The target was a bacterial ABM domain-containing protein.

Target sequence: MKDQEITVVYKWTAKAEKGNELKAIYEQVEKQMKENEPGALRVDCFFNESTGVLLVLDLFKDSDALGFHLGTTAAGHFPELLQIAQPGPFLFCGEVPEQLQQAAIGMGLDATFAPKAFGFERSIV

Starting nanobody, numbered sequentially along the chain: QLQLVESGGGLVQAGGSMRLSCAASRNIESLVVGWHRQAPGKQRELVAKIFQKYPFYADSVKGRFTISRDNTKNTVYLQMNSLKVEDTAVYYCAALAVRRGIEYWGQGTQVTVSS

Co-folded model of the target and the binder:
């Protein structure tokens, strides 16, 4: 059942002339997620060269996958990212347990949480 | 500054159990705290870590070791069951202050598993 999935949509805004470094760090983040986090189902990174904004979409199979990511890959890279970019906002979509909401806040994320209200998914075969 | 003090190490027979403690000098709620180990002639490796209530384990210890924390005592525990000779190592407590990018280390405690 996909009712447990969590989507996180967020951005990093590169400091002056740090866009290439931001992209390079996120290539490593994506690689680590692909190799070490089987519960990370989708990661898309979008970069605007003129604004220095990196937009990221992460899809996690459930809250345990999100928690694993926050405590491993995210925690490992967050300090170096803060040297070269401004984080946030982080929009957590789905059922995020209170414990995990507090964890995100404790990491210094500018976080918003909203459970699913309604929606649909179209299957194209 | 954050001080980390390990305790609970020692000698144990294979198949036995042991519990390590890591006492922190201040609040650890926003920290990633865990255990690394270094066997003779080997590189230091992650054993387990915990962020809030979310534990993470190296494959070699899954199902045998349990990490937990008591925030009222600022202490992290590693319960080690079904110990093997290859678990013999110095075990180090480490804490990462994610927001600041600072990592703190204890001095280590020896765990020796005899056959």
């Amino acid at each position: 059942m996909k009712d447990q999935e969590i989507t996180v949509v967020y951005k990093w805004t590169a400091k002056a002339e740090k866009g290439n470094e931001l992209k390079a760090i996120y290539e490593q983040v994506e690689k680590q997620m692909k190799e070490n986090e089987p519960g990370a189902l989708r990661v898309d990174c979008f970069f605007n060269e003129s604004t220095g904004v990196l937009l990221v979409l992460d899809l996690f199979k459930d809250s345990d996958a999100l928690g694993f990511h926050l405590g491993t890959t995210a925690a490992g890279h967050f300090p170096e990212l803060l040297q070269i970019a401004q984080p946030g906002p982080f929009l957590f979509c789905g059922e995020v347990p209170e414990q995990l909401q507090q964890a995100a806040i404790g990491m210094g994320l500018d976080a918003t949480f909203a459970p699913k209200a309604f929606g649909f998914e179209r299957s194209i075969v | 500054q954050l001080q980390l003090v390990e305790s609970g190490g020692g000698l144990v027979q294979a198949g036995g159990s042991m519990r390590l403690s890591c006492a922190a000098s201040r609040n650890i709620e926003s920290l990633v705290v865990g255990w690394h180990r270094q066997a003779p002639g080997k590189q230091r490796e992650l054993v387990a870590k915990i962020f809030q209530k979310y534990p993470f384990y190296a494959d070699s210890v899954k199902g045998r070791f349990t990490i937990s924390r008591d925030n009222t005592k600022n202490t992290v525990y590693l319960q080690m069951n079904s110990l093997k000779v290859e678990d013999t190592a110095v075990y180090y407590c480490a804490a990462l202050a994610v927001r600041r990018g600072i990592e703190y280390w204890g001095q280590g405690t020896q765990v020796t598993v005899s056959s």

All structures and binding outcomes here are computer predictions, not measurements.

## Candidate 1: G101I

G101I: a worse predicted binder than the starting design. G101, in the binder's CDR3, had only grazed target P79, and with isoleucine there the nanobody could not be placed reliably on the target. The loop may have needed glycine's small size or backbone freedom.

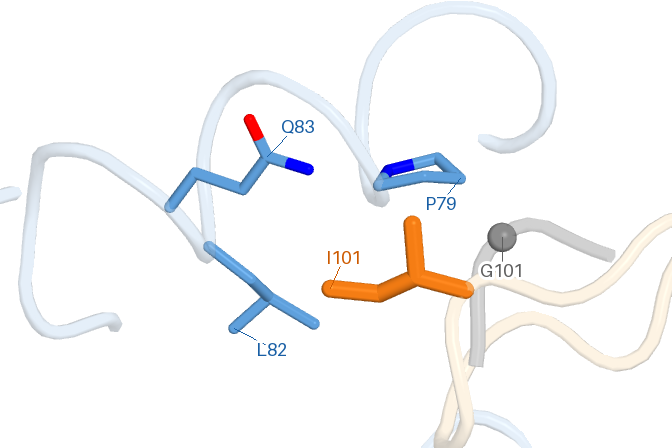
G101I near target P79, L82 and Q83, with the old residue in gray, the new one in orange and the target's residues in blue. Throughout, dashed lines are the polar contacts of just the one model drawn; only those that persist from model to model count as bonds in the text.

## Candidate 2: F56G

The F56G variant was predicted to bind the target less well than the current lead, still the starting design. The ring of F56 in CDR2 had rested against target F68 and T72. Glycine left no dependable binding arrangement, probably because it offered no side chain to cover that surface.

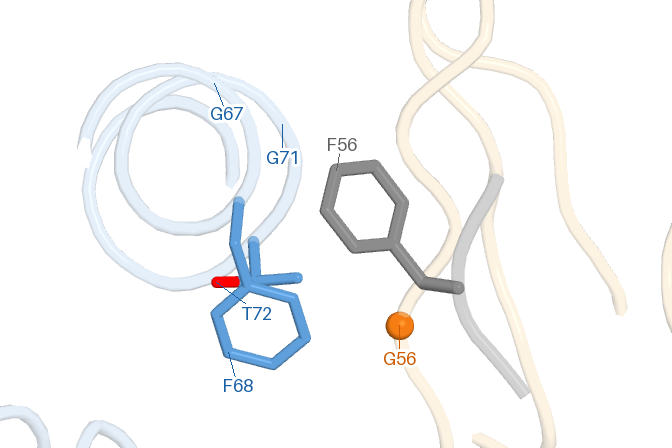
F56G beside target G67, F68, G71 and T72.

## Candidate 3: K53T

When K53T was introduced, the modelled complex was weaker. K53 in CDR2 had made no lasting contact with the target, yet the threonine variant's placement was uncertain. Losing the positive charge may have mattered, but the contacts did not explain the result.

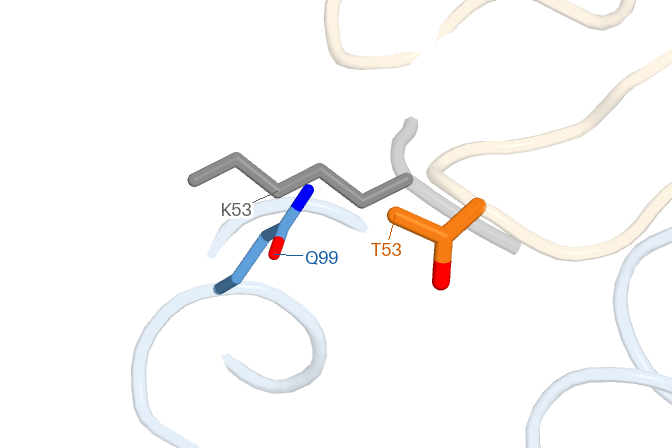
K53T with target Q99.

## Candidate 4: L96Y

The L96Y variant was expected to bind less strongly. L96 in CDR3 had leaned on target A75, and with tyrosine no convincing complex emerged. A long, rigid aromatic side chain may have fitted poorly against this helical alanine.

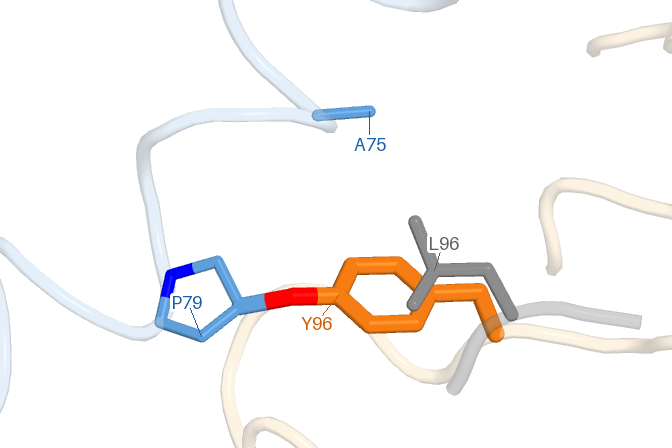
L96Y near target A75 and P79.

## Candidate 5: F51S

F51S against the current lead, in predicted binding: advantage to the lead. F51 in CDR2 had bridged target L70 and G71 on one helical stretch and A103 and M107 on another. The serine variant found no clear docking position, plausibly because a small polar group could not fill that hydrophobic space.

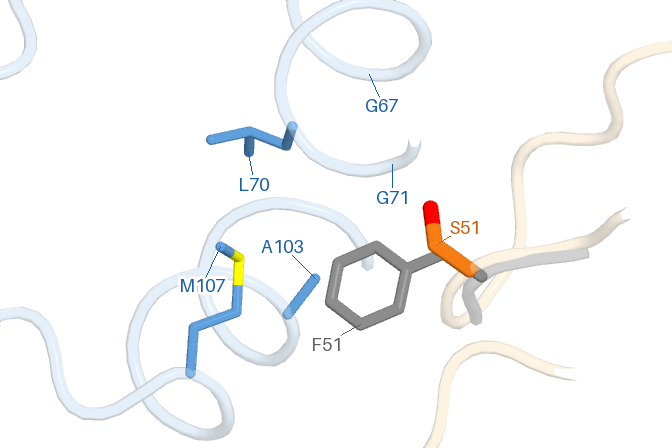
F51S overlaid on the earlier design's pose, with target L70, G71, A103 and M107.

## Candidate 6: V32W

V32W: a worse binder in the prediction. V32 in CDR1 had made only glancing contact with target G71 and A75. Tryptophan offered much more surface but left the complex poorly defined, suggesting that there was too little room for an indole ring.

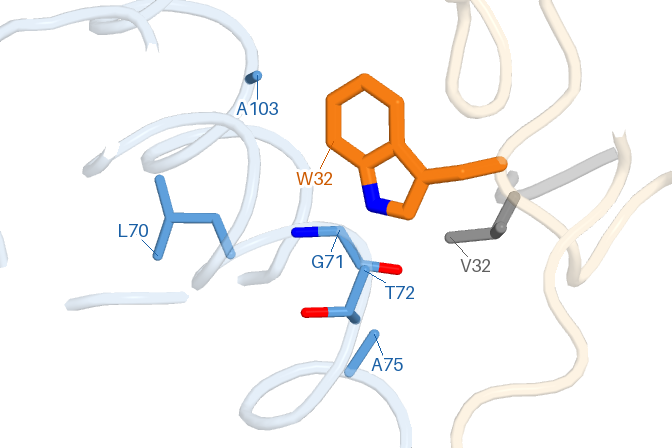
V32W near target L70, G71, T72 and A75.

## Candidate 7: Y54N

For this target, the Y54N variant was computed to be a poorer binder than the current lead. Y54 in CDR2 had lain against target G67 and L100, whereas asparagine gave no trustworthy placement. A helical glycine exposes a flat patch that a ring can cover, and the short amide probably could not do the same.

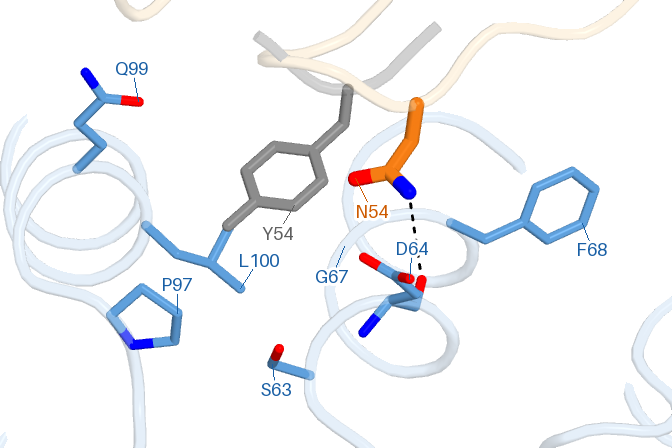
Y54N among target D64, G67, F68 and L100.

## Candidate 8: Y54L

With Y54L in place, the predicted complex was weaker. Leucine kept a hydrophobic group where tyrosine had met target G67 and L100, but the binding geometry was again unresolved. Taken with the asparagine result, this suggested that the position needed tyrosine's shape or hydroxyl as well as its nonpolar surface.

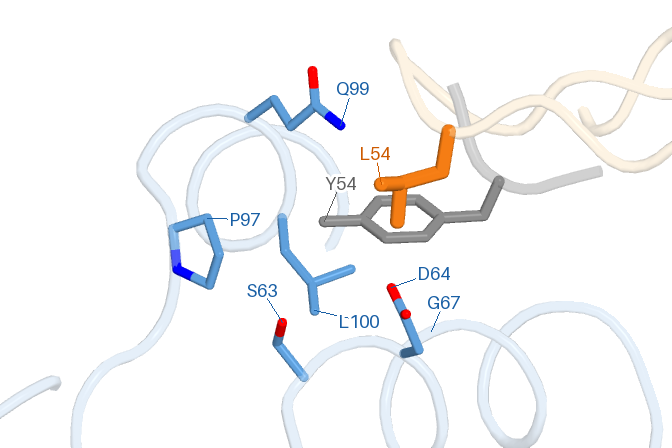
Y54L among target D64, G67, Q99 and L100.

## Candidate 9: G101Y

The G101Y variant would probably bind less strongly, according to the prediction. Glycine's faint contact with target P79 gave way to an uncertain complex. Aromatic rings often stack well on proline, but tyrosine, like isoleucine, may have crowded or constrained this part of CDR3.

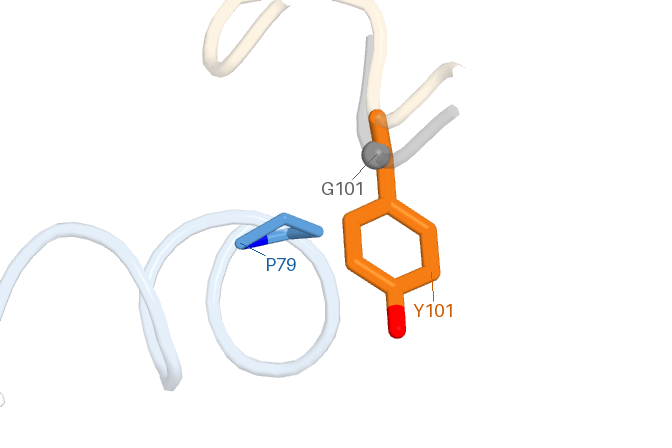
G101Y with target P79.

## Candidate 10: F51G

F51G versus the current lead: predicted binding favored the lead. The replacement removed the ring that had reached target L70, G71, A103 and M107, and no reliable arrangement remained. Since glycine added no polar side chain, the missing ring seemed the likely cause of the serine result too.

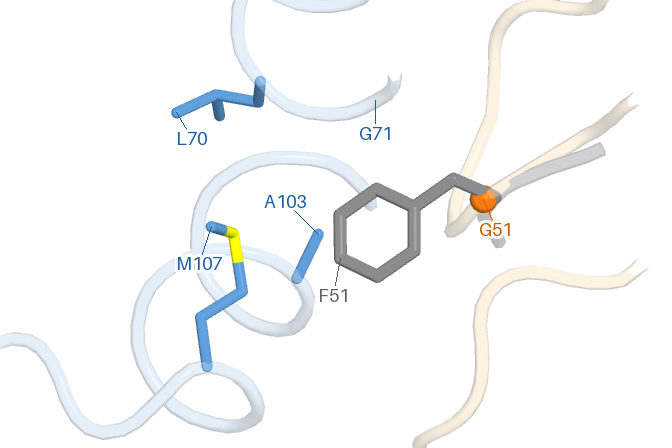
F51G overlaid on the earlier design's pose, with target L70, G71, A103 and M107.

## Candidate 11: Q52L

Q52L: a better predicted binder. In CDR2, glutamine had touched target Q99 and A103, while leucine settled against Q99 and L100. Pairing a nonpolar side chain with the target's leucine plausibly improved hydrophobic burial, even though binder F51 lost its contact with target M107. This candidate became the current lead.

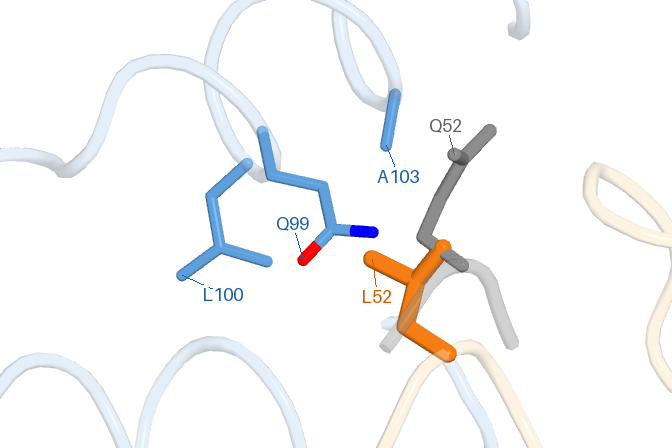
Q52L beside target Q99, L100 and A103.

## Candidate 12: A97L

The A97L variant was predicted to bind the target better than the current lead. Neither alanine nor leucine at this CDR3 position touched the target consistently, so direct contacts offered no explanation. The larger side chain may have steadied the loop. A97L was carried forward with Q52L.

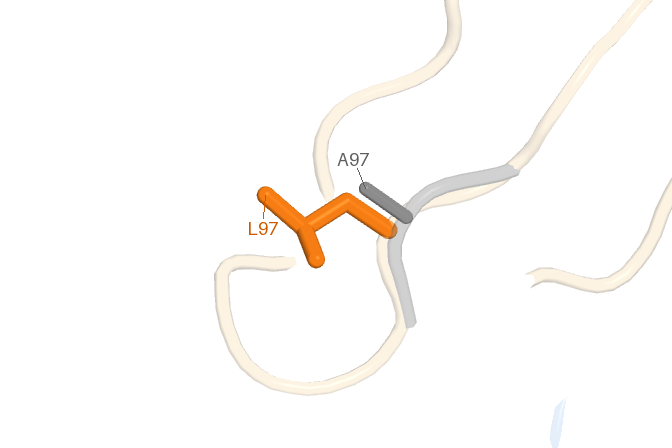
A97L, with no target residue close enough to be drawn.

## Candidate 13: F56Y

When F56Y was introduced, the modelled complex was tighter. Tyrosine preserved the ring's contacts with target F68 and T72. No hydrogen bond to the target appeared for the added hydroxyl, so the reason for the gain was unclear, although a more polar ring might suit a partly exposed site. F56Y joined the lead, now Q52L/F56Y/A97L.

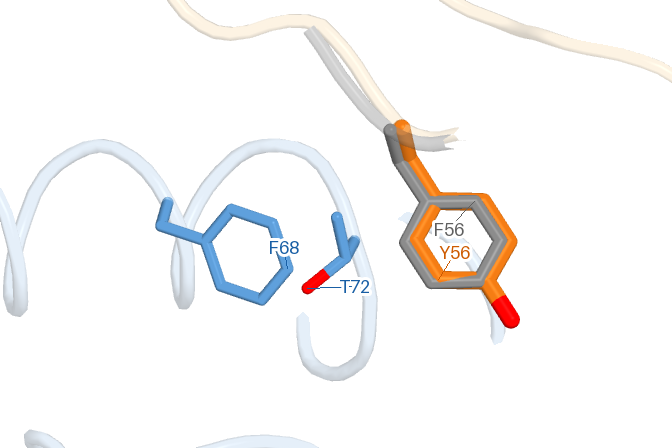
F56Y beside target F68 and T72.

## Candidate 14: F51V

The F51V variant was expected to bind far less strongly. In the current lead, F51 sat against target L70, G71 and A103, and with valine the nanobody had no well-defined position. Valine was hydrophobic but, like serine and glycine, probably too short to span the site.

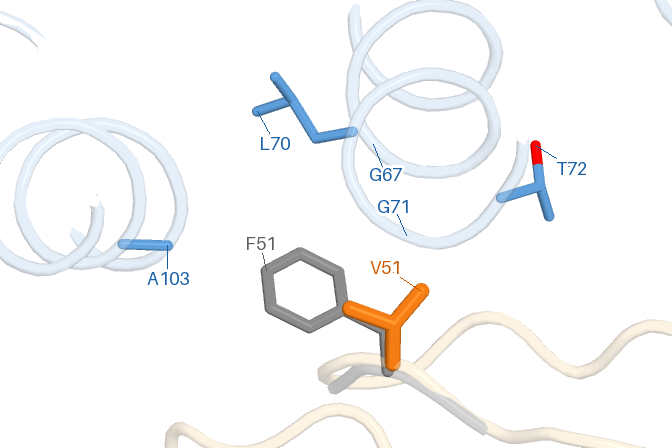
F51V overlaid on the earlier design's pose, with target L70, G71 and A103.

## Candidate 15: Y54E

Y54E against the current lead, in predicted binding: a large advantage to the lead. By this stage, binder Y54 hydrogen-bonded to target D64 and lay against D64, G67 and F68. Glutamate yielded no credible docking. Like asparagine and leucine it removed the phenol ring, and its negative charge may also have repelled target D64.

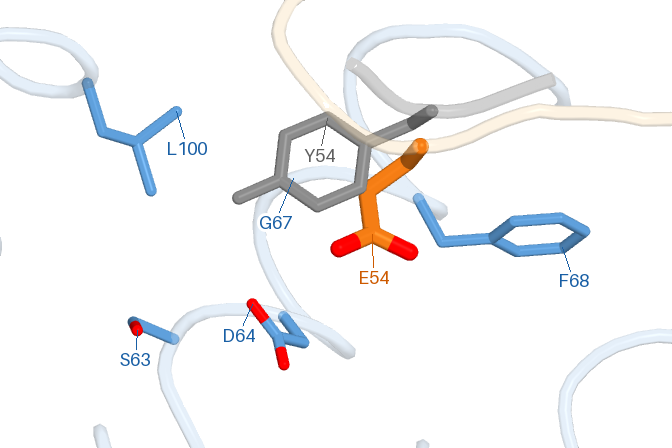
Y54E among target S63, D64, G67 and F68.

## Candidate 16: L96M

L96M: a worse binder by computation. Methionine retained leucine's contact with target A75 and also reached P79, so the wider reach did not translate into a gain. Leucine's compact, branched shape may have fitted here better than either a flexible methionine or a bulky tyrosine.

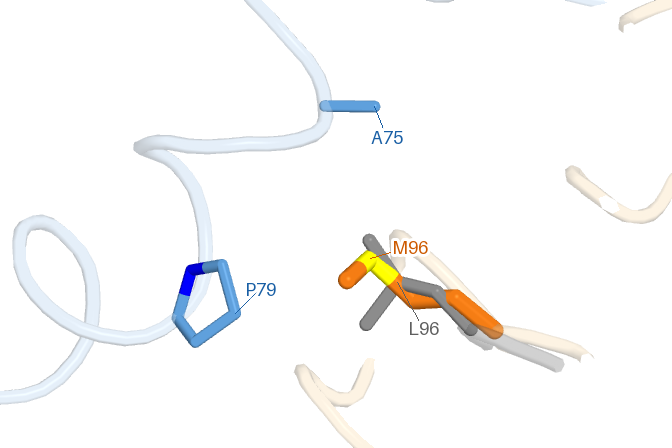
L96M beside target A75 and P79.

## Candidate 17: G101V

The G101V variant was predicted to be a far worse binder of the target than the current lead. Glycine had only brushed target P79 and L82. Valine pressed against P79, but binder K49 in CDR2 lost its hydrogen bond to the backbone of target T72. A bulky residue here may have distorted CDR3 or shifted the nanobody, which would also fit the isoleucine and tyrosine results.

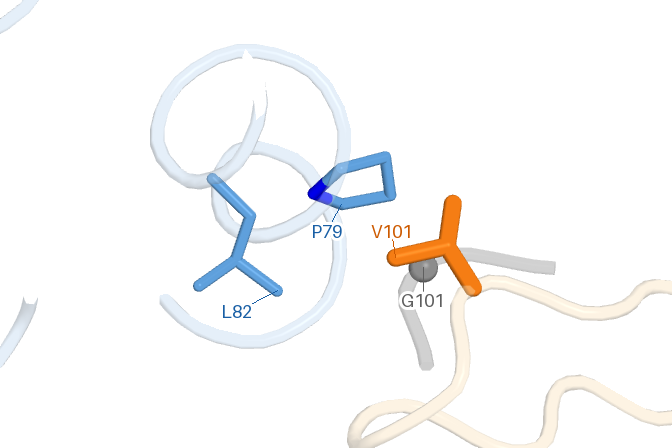
G101V near target P79 and L82.

## Candidate 18: R99A

With R99A introduced, the predicted complex was tighter. Arginine in CDR3 had rested on target M107 and G108. Alanine nestled against target F78, G108 and L109, and its backbone hydrogen-bonded to that of M107. Elsewhere, binder E29 gained a hydrogen bond to target Q99, binder S30 met target G106, and binder F51 reached target L100. The shorter side chain apparently let the nanobody sit closer. R99A was kept in the lead.

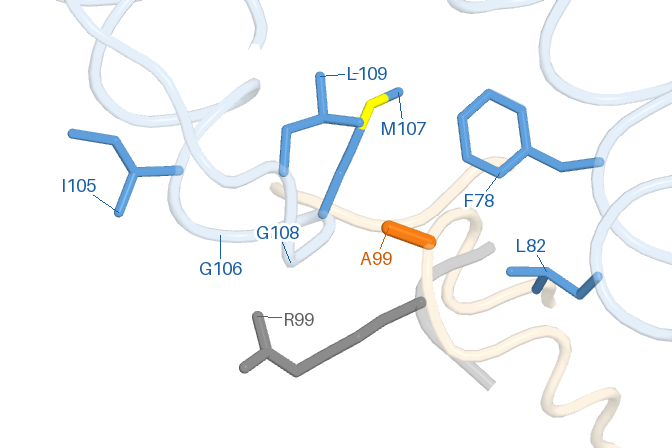
R99A among target F78, M107, G108 and L109.

## Candidate 19: R100W

The R100W variant was expected to bind less strongly. Binder R100 in CDR3 had only skimmed target L82 and M107. Tryptophan lay against target M107 and G108, but binder A99 lost contact with target F78. The large ring may have pulled its neighbor out of position, and the replacement was not kept.

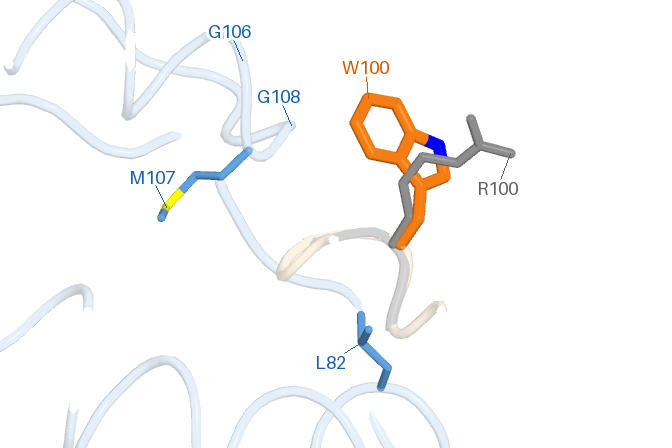
R100W near target L82, G106, M107 and G108.

## Final design

The best design overall was candidate 18, Q52L/F56Y/A97L/R99A. It ranked far above the starting design in predicted binding, and its interface was modelled with confidence.

Final sequence: QLQLVESGGGLVQAGGSMRLSCAASRNIESLVVGWHRQAPGKQRELVAKIFLKYPYYADSVKGRFTISRDNTKNTVYLQMNSLKVEDTAVYYCAALLVARGIEYWGQGTQVTVSS

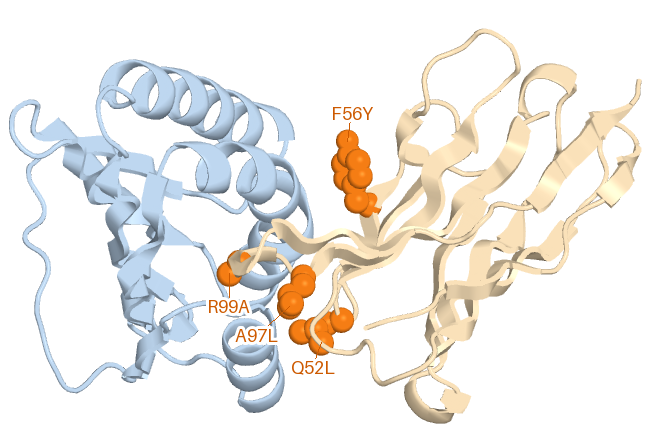
The whole final complex, with the target in pale blue, the binder in pale orange and the side chains that differ from the start as orange spheres.

## What the predictions favored

The target presented a largely nonpolar, helical surface, and the predictions favored covering it with rings from CDR2. Binder F51 spanned target L70, G71, L100, A103 and M107. Binder Y54 covered target G67 and F68 while hydrogen-bonding to D64, and binder Y56 met target F68 and T72. Beside them, leucine was preferred to glutamine at binder position 52, against target Q99, L100 and A103.

In CDR3, the favored pattern was leucine at 96 and 97, a small alanine at 99 and glycine at 101. In the final model, binder L96 met target A75 and P79, binder L97 now reached target M107, and binder V98, never varied, touched target A75, F78 and M107. Binder A99 tucked in by target F78 and the loop at G108 and L109.

Polar links completed the interface: binder K49 to the backbone of target T72, binder E29 to target Q99, and a salt bridge from binder K53 to target D64, which may explain the preference for lysine over threonine there.

The predictions disfavored removing the rings at binder positions 51, 54 and 56, exchanging L96 for tyrosine or methionine, and adding bulk at the lightly contacting positions 32, 100 and 101. They favored an aromatic CDR2 paired with a closely seated CDR3, with small residues at 99 and 101.